Mutations in a minibinder directed at a nuclear transport factor 2 family protein

The target is a nuclear transport factor 2 family protein from Dyadobacter, or possibly one domain of it.

Target sequence: MTDQEQIAEAEERLMTAVKAGDVNVVEALLDEEVQFIDEEGKVIPHSHDLDKYRAGRLLINNIDVCDKQISLIGNTAMVLVIDRIKGKCQGRRFEGRYLYMRVWKRKDTCWKISAASCAAVPVVEF

Starting binder sequence: MDEEIKKAIESFKKLKEEFDPKINGPAANLAKAFEIALEFYEAAYKDLSPEEFERFKESARKTLGKFFELFEELLQ

This is the structural model for those sequences.
């Protein structure tokens, strides 16, 4: 299995876990010291996002990938994704367009996310 | 070639410097996401094989273009 295929598989595992709210799988894909920049621009420990899933306060109903770029260079990969997400947060429905950035680094025999960010981007009107 | 990539990295750095990290909002959030891309490219710049360097250049162009596109949408 090539490194490109390993990253694609890891990304698929992450997306499946996010849609299912599977906190254990999401946590297993993260480096323990990963820092996450949330959609409000705050740098937070990843455990904060896991708490939202554990409380059932964040549910993802649909992820519609608009653009995806994977850049694999050496033992590091960067994933840039623009997607449209529908879900519920704290009981309220939301729908938005988001830029996600994830950096994966090879750690021993597997890939772990070492940095991530999420930024809300404008919805394009037609 | 190599100069084109350095210019792209410098353009990324200048764009980041124009945003105050204390100003919350869509532009500041986009700039923070952009910082992750910069760290990736700065870490990846060294000791590249010729094939890796071509991938580096293609990736950097696409990423820069995407951020310019998102920034322009934000200003409308």
């Amino acid at each position: 299995m090539t490194d490109q295929e390993q990253i694609a598989e890891a990304e698929e595992r992450l997306m499946t876990a996010v849609k299912a709210g599977d906190v254990n799988v999401v946590e297993a894909l993260l480096d323990e010291e990963v820092q996450f920049i949330d959609e409000e621009g705050k740098v937070i420990p990843h455990s904060h996002d896991l708490d939202k899933y554990r409380a059932g306060r964040l549910l993802i109903n649909n992820i519609d990938v608009c653009d995806k770029q994977i850049s694999l260079i050496g033992n590091t990969a960067m994933v840039l994704v623009i997607d449209r997400i529908k879900g519920k947060c704290q009981g309220r429905r939301f729908e938005g367009r988001y830029l996600y950035m994830r950096v994966w680094k090879r750690k021993d025999t597997c890939w772990k996310i070492s940095a991530a960010s999420c930024a809300a981007v404008p919805v394009v009107e037609f | 070639m190599d100069e084109e990539i350095k210019k792209a990295i410098e353009s990324f750095k200048k764009l980041k410097e124009e945003f105050d990290p204390k100003i919350n909002g869509p532009a500041a959030n986009l700039a923070k996401a952009f910082e992750i891309a910069l760290e990736f490219y700065e870490a990846a710049y060294k000791d590249l094989s010729p094939e890796e360097f071509e991938r580096f250049k293609e990736s950097a162009r696409k990423t820069l273009g995407k951020f310019f596109e998102l920034f322009e949408e934000l200003l409308q």

All structures and binding outcomes described here are computed predictions, not experimental measurements.

1. The first candidate introduces F40V, E73Q and L74T into the starting binder, the initial parent sequence. In helix 2, Phe40 lies against target Ser71, Ile73, Thr76, Ala77 and Met78. In helix 3, Glu73 pairs with target Arg97 and touches Val124, while Leu74 meets target Pro122. The mutations are predicted to weaken binding, and no reliable pose emerges. Valine may cover too little of the ring's broad patch, although the other changes could contribute.

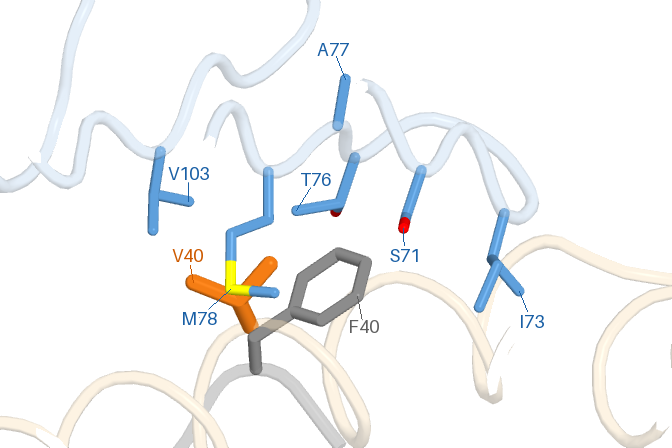
F40V overlaid on the parent's pose near target Ile73, Thr76 and Met78, with the old side chain gray, the new one orange and target residues blue. In every panel, a dashed line is a polar contact in that particular model; the description keeps to bonds found in a majority of the models.

2. N29Q and A33M alter helix 2, and S59N helix 3. Asn29 hydrogen-bonds to the target backbone at Glu39 and Gly41, Ala33 scarcely reaches target Leu99, Met101 and Ser117, and Ser59 bonds to target Gln69 and Ser71. Predicted affinity is essentially unchanged. Gln29 bonds to target Ser117 and the backbone of Ile37, Asp38 and Cys118, and Met33 fills the space over alanine's neighbors. Asn59 loses the bond to target Ser71, so gains and losses may cancel.

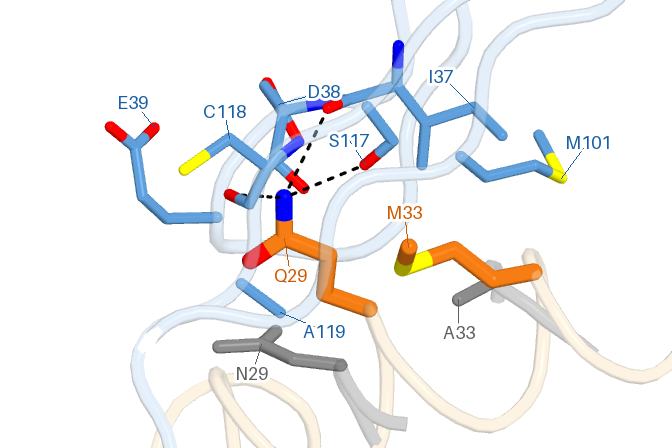
N29Q and A33M beside target Ile37, Asp38, Met101, Ser117 and Cys118.

3. N29T, K32E and F40Y all fall in helix 2. Asn29 and Lys32 bond to the target backbone at Gly41, Lys32 also rests on target Ile37, and Phe40 covers the patch around target Met78. The predicted effect is negative. With no dependable pose, explanations are tentative: threonine may be too short for the backbone bonds, and glutamate may be repelled by nearby target Glu39 and Glu40.

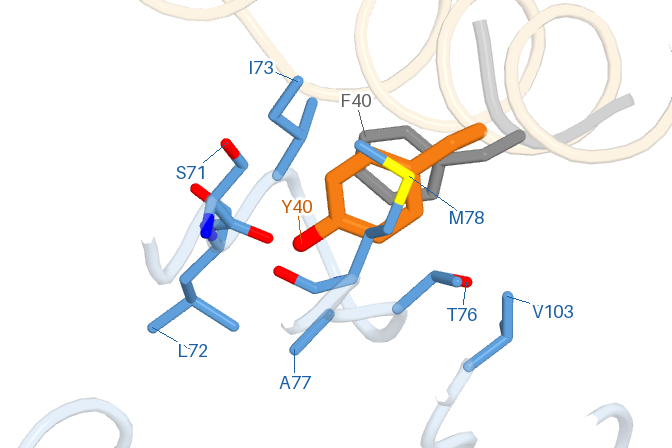
F40Y overlaid on the parent's pose, near target Ser71, Ile73, Thr76 and Met78.

4. This candidate combines K32V, R55Q and K66M. Lys32 contacts target Ile37 and Gly41. In helix 3, Arg55 bonds to the backbone of target Leu72, while Lys66 forms a salt bridge with target Asp67 and lies along Leu80 and Ile82. The combination is expected to reduce affinity, and its placement is uncertain. Methionine retains lysine's nonpolar character along the chain but cannot form the salt bridge, one possible cost.

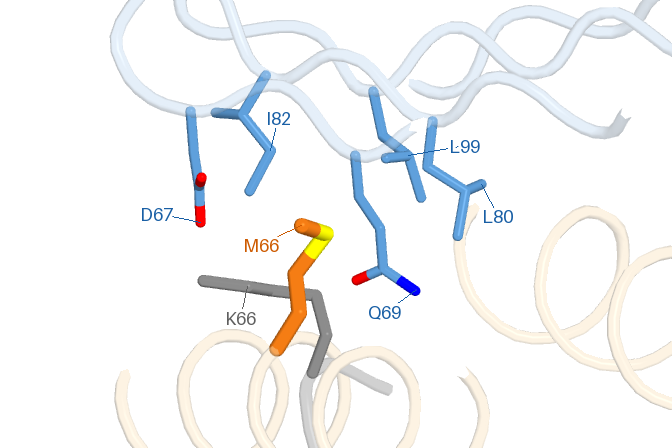
K66M with target Asp67, Gln69, Leu80 and Ile82.

5. N29Q and A33M return, now with F56Q in helix 3. Asn29 bonds to the target's Glu39 and Gly41 backbone, Ala33 grazes target Met101, and Phe56 leans on target Ile73. These mutations are predicted to strengthen binding, and the candidate becomes the parent sequence. Gln29 bonds to target Ile37, Ser117 and Cys118, and Met33 covers target Leu99, Met101 and Ser117. Gln56 keeps the contact with target Ile73 and adds a backbone bond to Leu72, although binder Glu73 loses its salt bridge. The difference from candidate 2 presumably comes from gaining Gln56, retaining Ser59, or both.

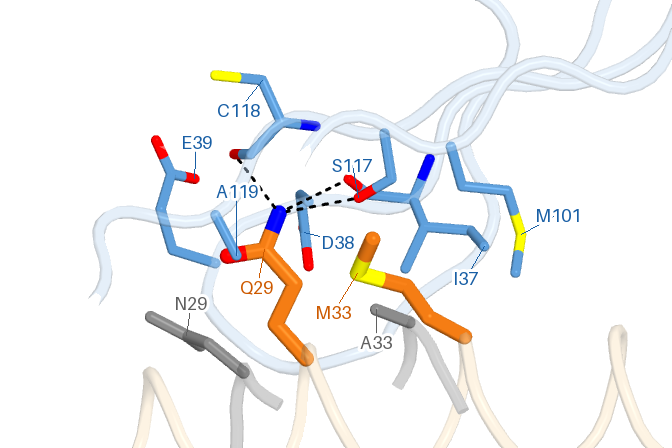
N29Q and A33M among target Ile37, Glu39, Met101, Ser117 and Cys118.

6. Q29K, Y41A and Q56L replace hydrogen-bonding residues. Gln29 engages target Ile37, Ser117 and Cys118; Tyr41, in helix 2, bonds to target Gln69 and Ser71 and touches Met78; Gln56 bonds to target Leu72. Predicted affinity falls sharply, leaving no credible pose. Lysine cannot both donate and accept hydrogen bonds as an amide does, and the alanine and leucine side chains do neither, so any of the changes could matter.

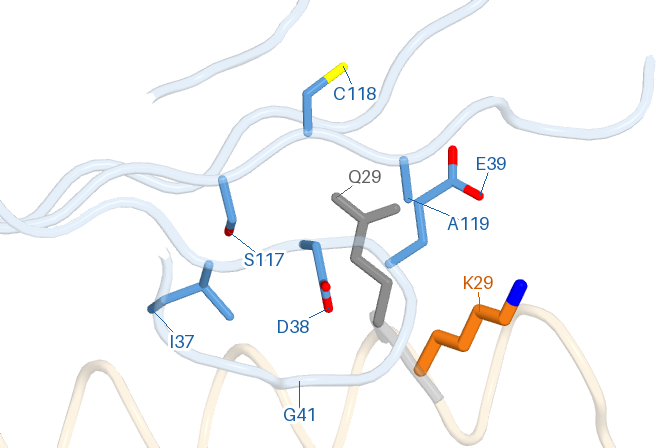
Q29K near target Ile37, Asp38, Ser117 and Cys118.

7. The next mutations are A28S, Q29A and S59H. Ala28, in helix 2, lies at the fringe of target Glu40 and Gly41, Gln29 holds its hydrogen-bond network, and Ser59 bonds to target Gln69 and Ser71. Binding is predicted to weaken. Ser28 touches target Glu40, but Ala29 merely rests on target Glu39 and Ala119, and His59 bonds only to target Gln69. Binder Lys66 also loses its salt bridge. The missing polar contacts probably outweigh the additions.

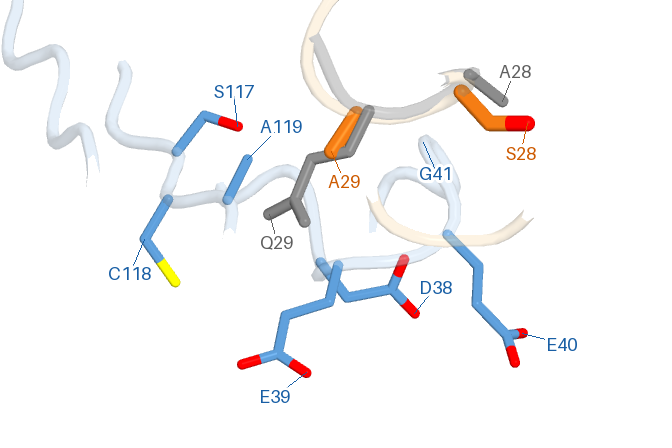
Q29A and A28S beside target Glu39, Glu40, Ser117 and Ala119.

8. P26I, S59V and E73K are introduced together. Pro26, in helix 2, only brushes target Glu39, Ser59 bonds to target Gln69 and Ser71, and Glu73 now rests on target Pro122. The predicted effect is strongly negative, and the complex cannot be placed with confidence. Valine lacks serine's hydroxyl and is less favorable in a helix, but its share of the loss is unknown.

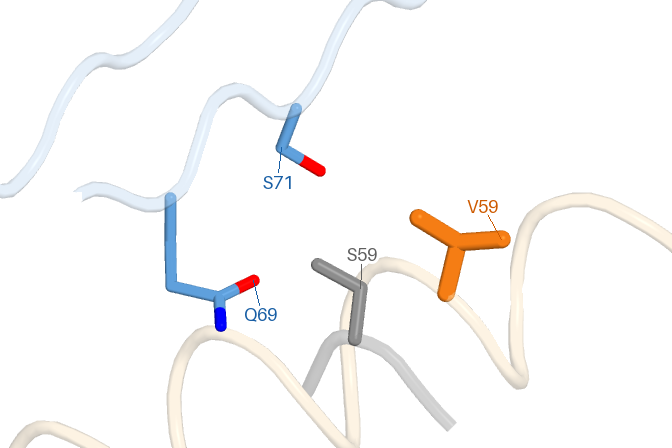
S59V opposite target Gln69 and Ser71.

9. E52L, L70V and E73D all modify helix 3. Glu52 has only a marginal contact with target Leu72, whereas Leu70 sits against target Val121 and Glu73 against target Pro122. A large reduction in affinity is expected. No trustworthy pose is obtained, but shortening the side chains at binder positions 70 and 73 may loosen their fit to this nonpolar target loop.

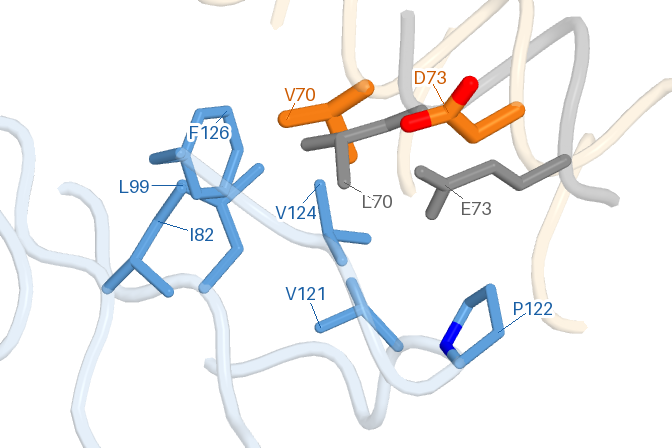
L70V and E73D near target Leu99, Val121, Pro122 and Val124.

10. This candidate carries Q29M, Y41H and S59E. Gln29 bonds to target Ile37, Ser117 and Cys118, while Tyr41 and Ser59 share target Gln69 and Ser71 as partners. The mutations are predicted to weaken binding greatly, and the pose is unresolved. Methionine resembles glutamine in length but lacks its amide, and the other replacements may misplace the polar groups facing the target strand.

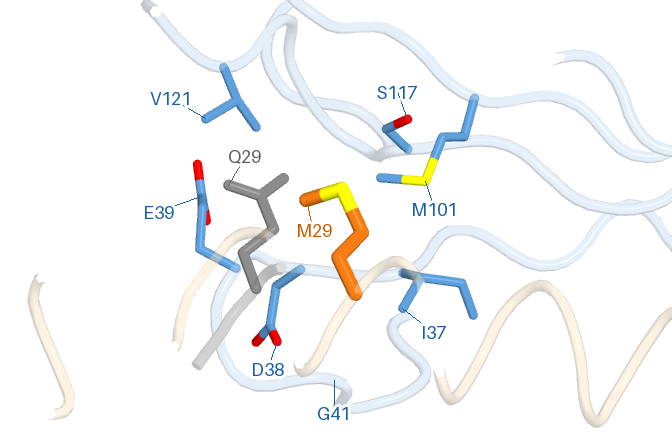
Q29M with target Ile37, Asp38, Glu39 and Ser117.

11. R55F, S59D and K66Q lie along helix 3. Arg55 no longer has a persistent target partner, Ser59 bonds to target Gln69 and Ser71, and Lys66 pairs with target Asp67 and touches Ile82. Predicted affinity falls. Phe55 finds no partner either, Asp59 hardly engages the target, and Gln66 hydrogen-bonds to target Asp67 and Gln69. Removing a positive charge and adding a negative one near target Asp67 may be unfavorable.

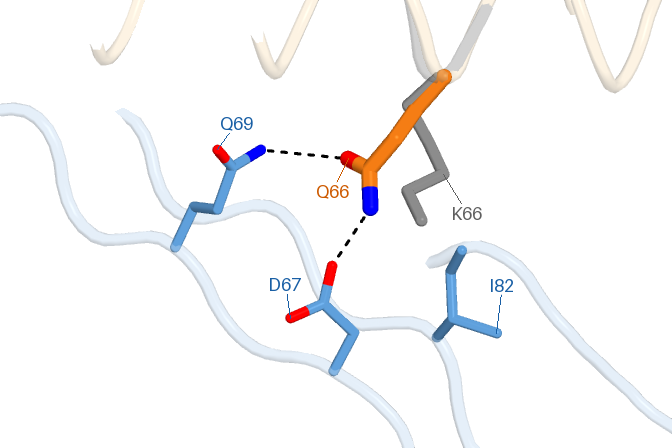
K66Q beside target Asp67, Gln69 and Ile82.

12. A28M, I36E and L48V are tested next. Ala28 skirts target Glu40 and Gly41, Ile36 in helix 2 lies against target Ile37 and Met101, and Leu48, in the following loop, just reaches target Ile73. The predicted effect is negative. Met28 makes no lasting contact, and Val48 touches target Ile73. Glu36 bonds to target Ser117 but leaves Ile37, while binder Gln29 loses its bonds to both. A carboxylate in this largely nonpolar site may disturb the neighboring network.

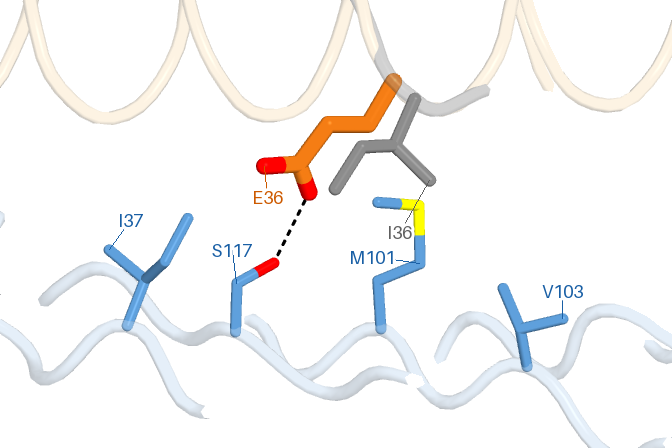
I36E among target Ile37, Met101, Val103 and Ser117.

13. P26E is combined with A60L and E73L. Pro26 grazes target Glu39, Ala60 in helix 3 has no stable target contact, and Glu73 rests on target Pro122. Predicted affinity rises substantially, making this the new parent sequence. Leu73 covers both target Pro122 and Val124, a nonpolar surface that plausibly suits leucine better than glutamate. Binder Gln29 gains a backbone bond to target Asp38, though Gln56 loses its bond to target Leu72. Glu26 and Leu60 add no real contact but could act through the fold, so no single mutation can be credited.

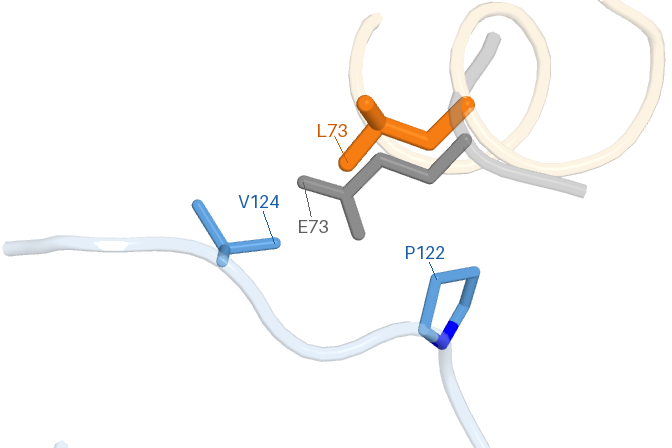
E73L next to target Pro122 and Val124.

14. The candidate contains I5L, A43E and L70V. Ile5 in helix 1 and Ala43 in helix 2 do not engage the target, while Leu70 touches target Val121. These changes are expected to reduce affinity markedly. Leu5 and Glu43 remain outside the interface, Val70 still meets target Val121, and binder Gln29 loses its bond to target Asp38. The contacts scarcely explain so large an effect; branched valine may fit or support the helix less well.

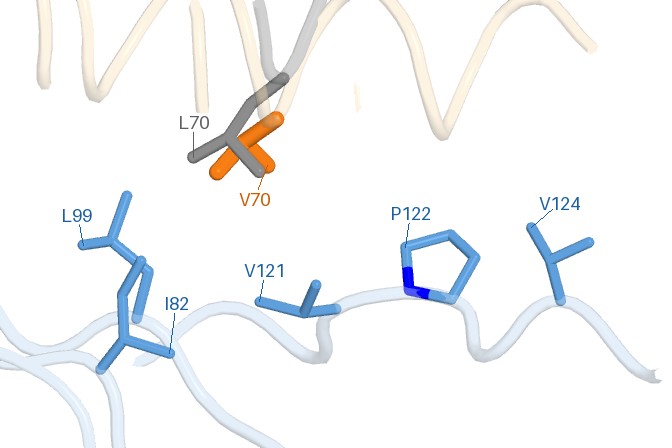
L70V near target Ile82, Leu99 and Val121.

15. A43E is joined by S59N and L64P. Ala43 and the helix 3 residue Leu64 have no regular target partners, and Ser59 bonds through its backbone to target Gln69. Binding is predicted to weaken severely. Asn59 bonds to target Ile70 and Ser71, and neither Glu43 nor Pro64 engages the target, but binder Thr63 and Lys66 both leave target Leu80. Proline lacks the backbone amide hydrogen that a helix needs, so distortion of helix 3 is a likely cause.

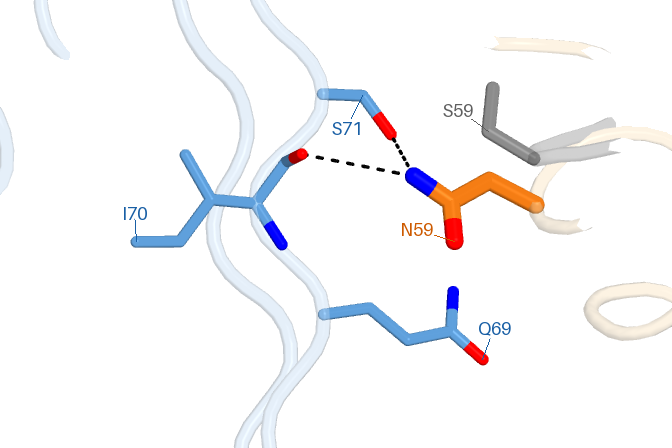
S59N opposite target Gln69, Ile70 and Ser71.

16. I5L and A43E appear with I9K, in helix 1. None of the original residues consistently touches the target. Predicted affinity stays about level, and the parent sequence is retained. The replacements also remain clear of the interface. Since candidate 14 shares I5L and A43E, its decline most likely reflects L70V, and A43E is similarly unlikely to explain candidate 15.

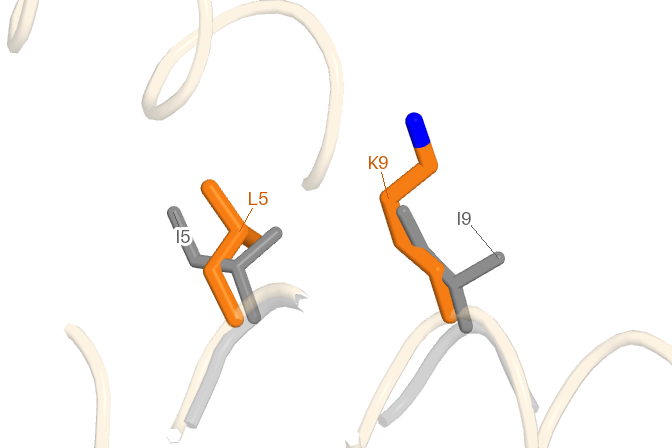
I5L and I9K, with no target residue close enough to be drawn.

17. A37V, L70M and L73G follow. Ala37, in helix 2, touches target Met78, Leu70 meets target Val121, and Leu73 covers target Pro122 and Val124. The predicted effect is heavily negative. Val37 additionally reaches target Leu80 and Met70 reaches target Leu99, but Gly73 all but loses the target loop, and binder Tyr41 leaves target Met78. Glycine may cost both packing and helix stability, while valine may crowd its neighbors.

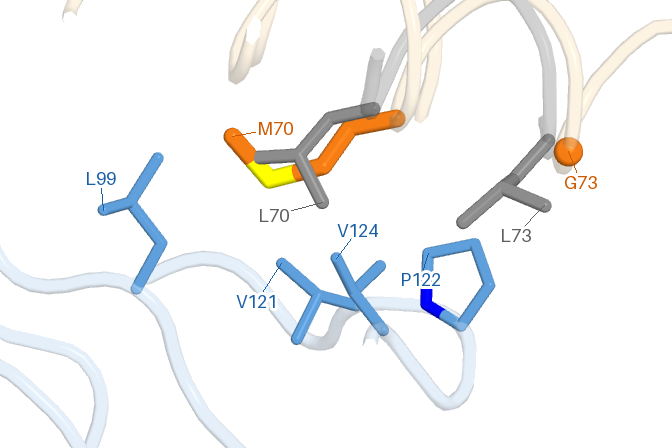
L70M and L73G beside target Leu99, Val121, Pro122 and Val124.

18. F40Q, A44G and L48P affect the end of helix 2 and the adjoining loop. All the original residues touch target Ile73, and Phe40 also spans target Ser71, Thr76, Ala77 and Met78. Predicted affinity falls steeply. The binder shifts: Gln40 bonds to target Thr76, Trp104 and Ser114, Gly44 and Pro48 make almost no contact, and Gln29 loses its bonds to target Ile37 and Asp38. Stripping the nonpolar cover from target Ile73 probably lets the binder slide.

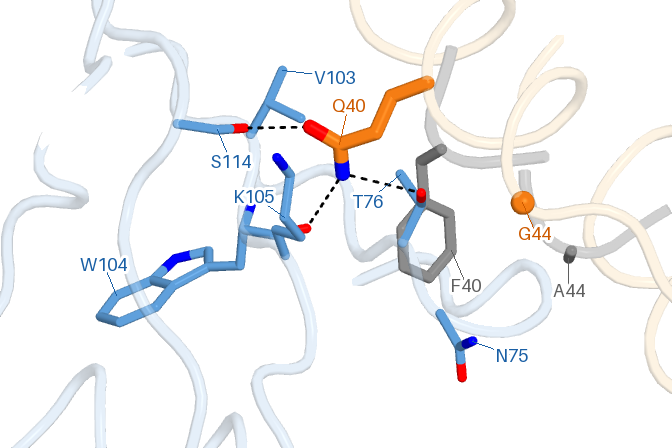
F40Q and A44G near target Asn75, Thr76, Trp104 and Ser114, with the parent binder overlaid on the candidate's pose.

The best design overall is candidate 13, which carries P26E, N29Q, A33M, F56Q, A60L and E73L. Its interface is modelled with confidence, and it is predicted to bind far more strongly than the starting binder.

Final binder sequence: MDEEIKKAIESFKKLKEEFDPKINGEAAQLAKMFEIALEFYEAAYKDLSPEEFERQKESLRKTLGKFFELFELLLQ

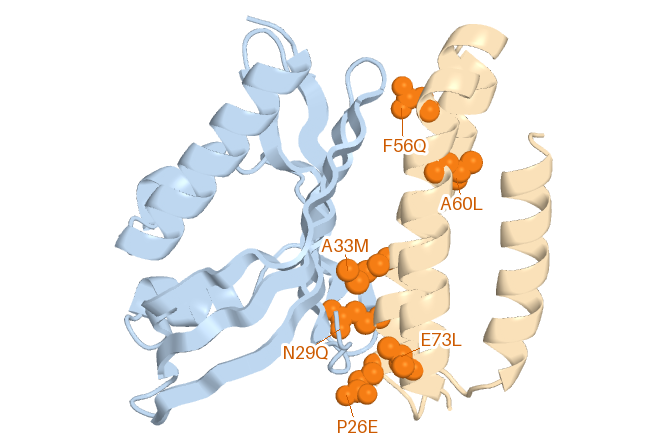
The final complex, with the target pale blue, the binder pale orange and side chains that differ from the start as orange spheres.

Although the mutations were always tested in groups, the predictions favor nonpolar packing across the target's strands and the Val121 loop, supported by well-placed polar groups. Binder Met33, Ile36 and Phe67 supply hydrophobic bulk around target Met101. Phe40 provides a broad ring over target Ile73 and Met78, flanked by the small Ala37 and Ala44. Leucines at binder positions 70 and 73 suit target Val121, Pro122 and Val124.

Among polar residues, the predictions favor a glutamine at binder position 29, long enough to bond to target Ile37, Asp38, Ser117 and Cys118. They also favor Tyr41 and a small Ser59 facing target Ser71 and Gln69, and a positive Lys66 beside target Asp67. Binder positions 5, 9 and 43 appear tolerant. The changes to avoid are smaller or more polar residues at position 40, valine at 70, a charge at 36, loss of the amide at 29 or the charge at 66, and proline or glycine within the contacting helices.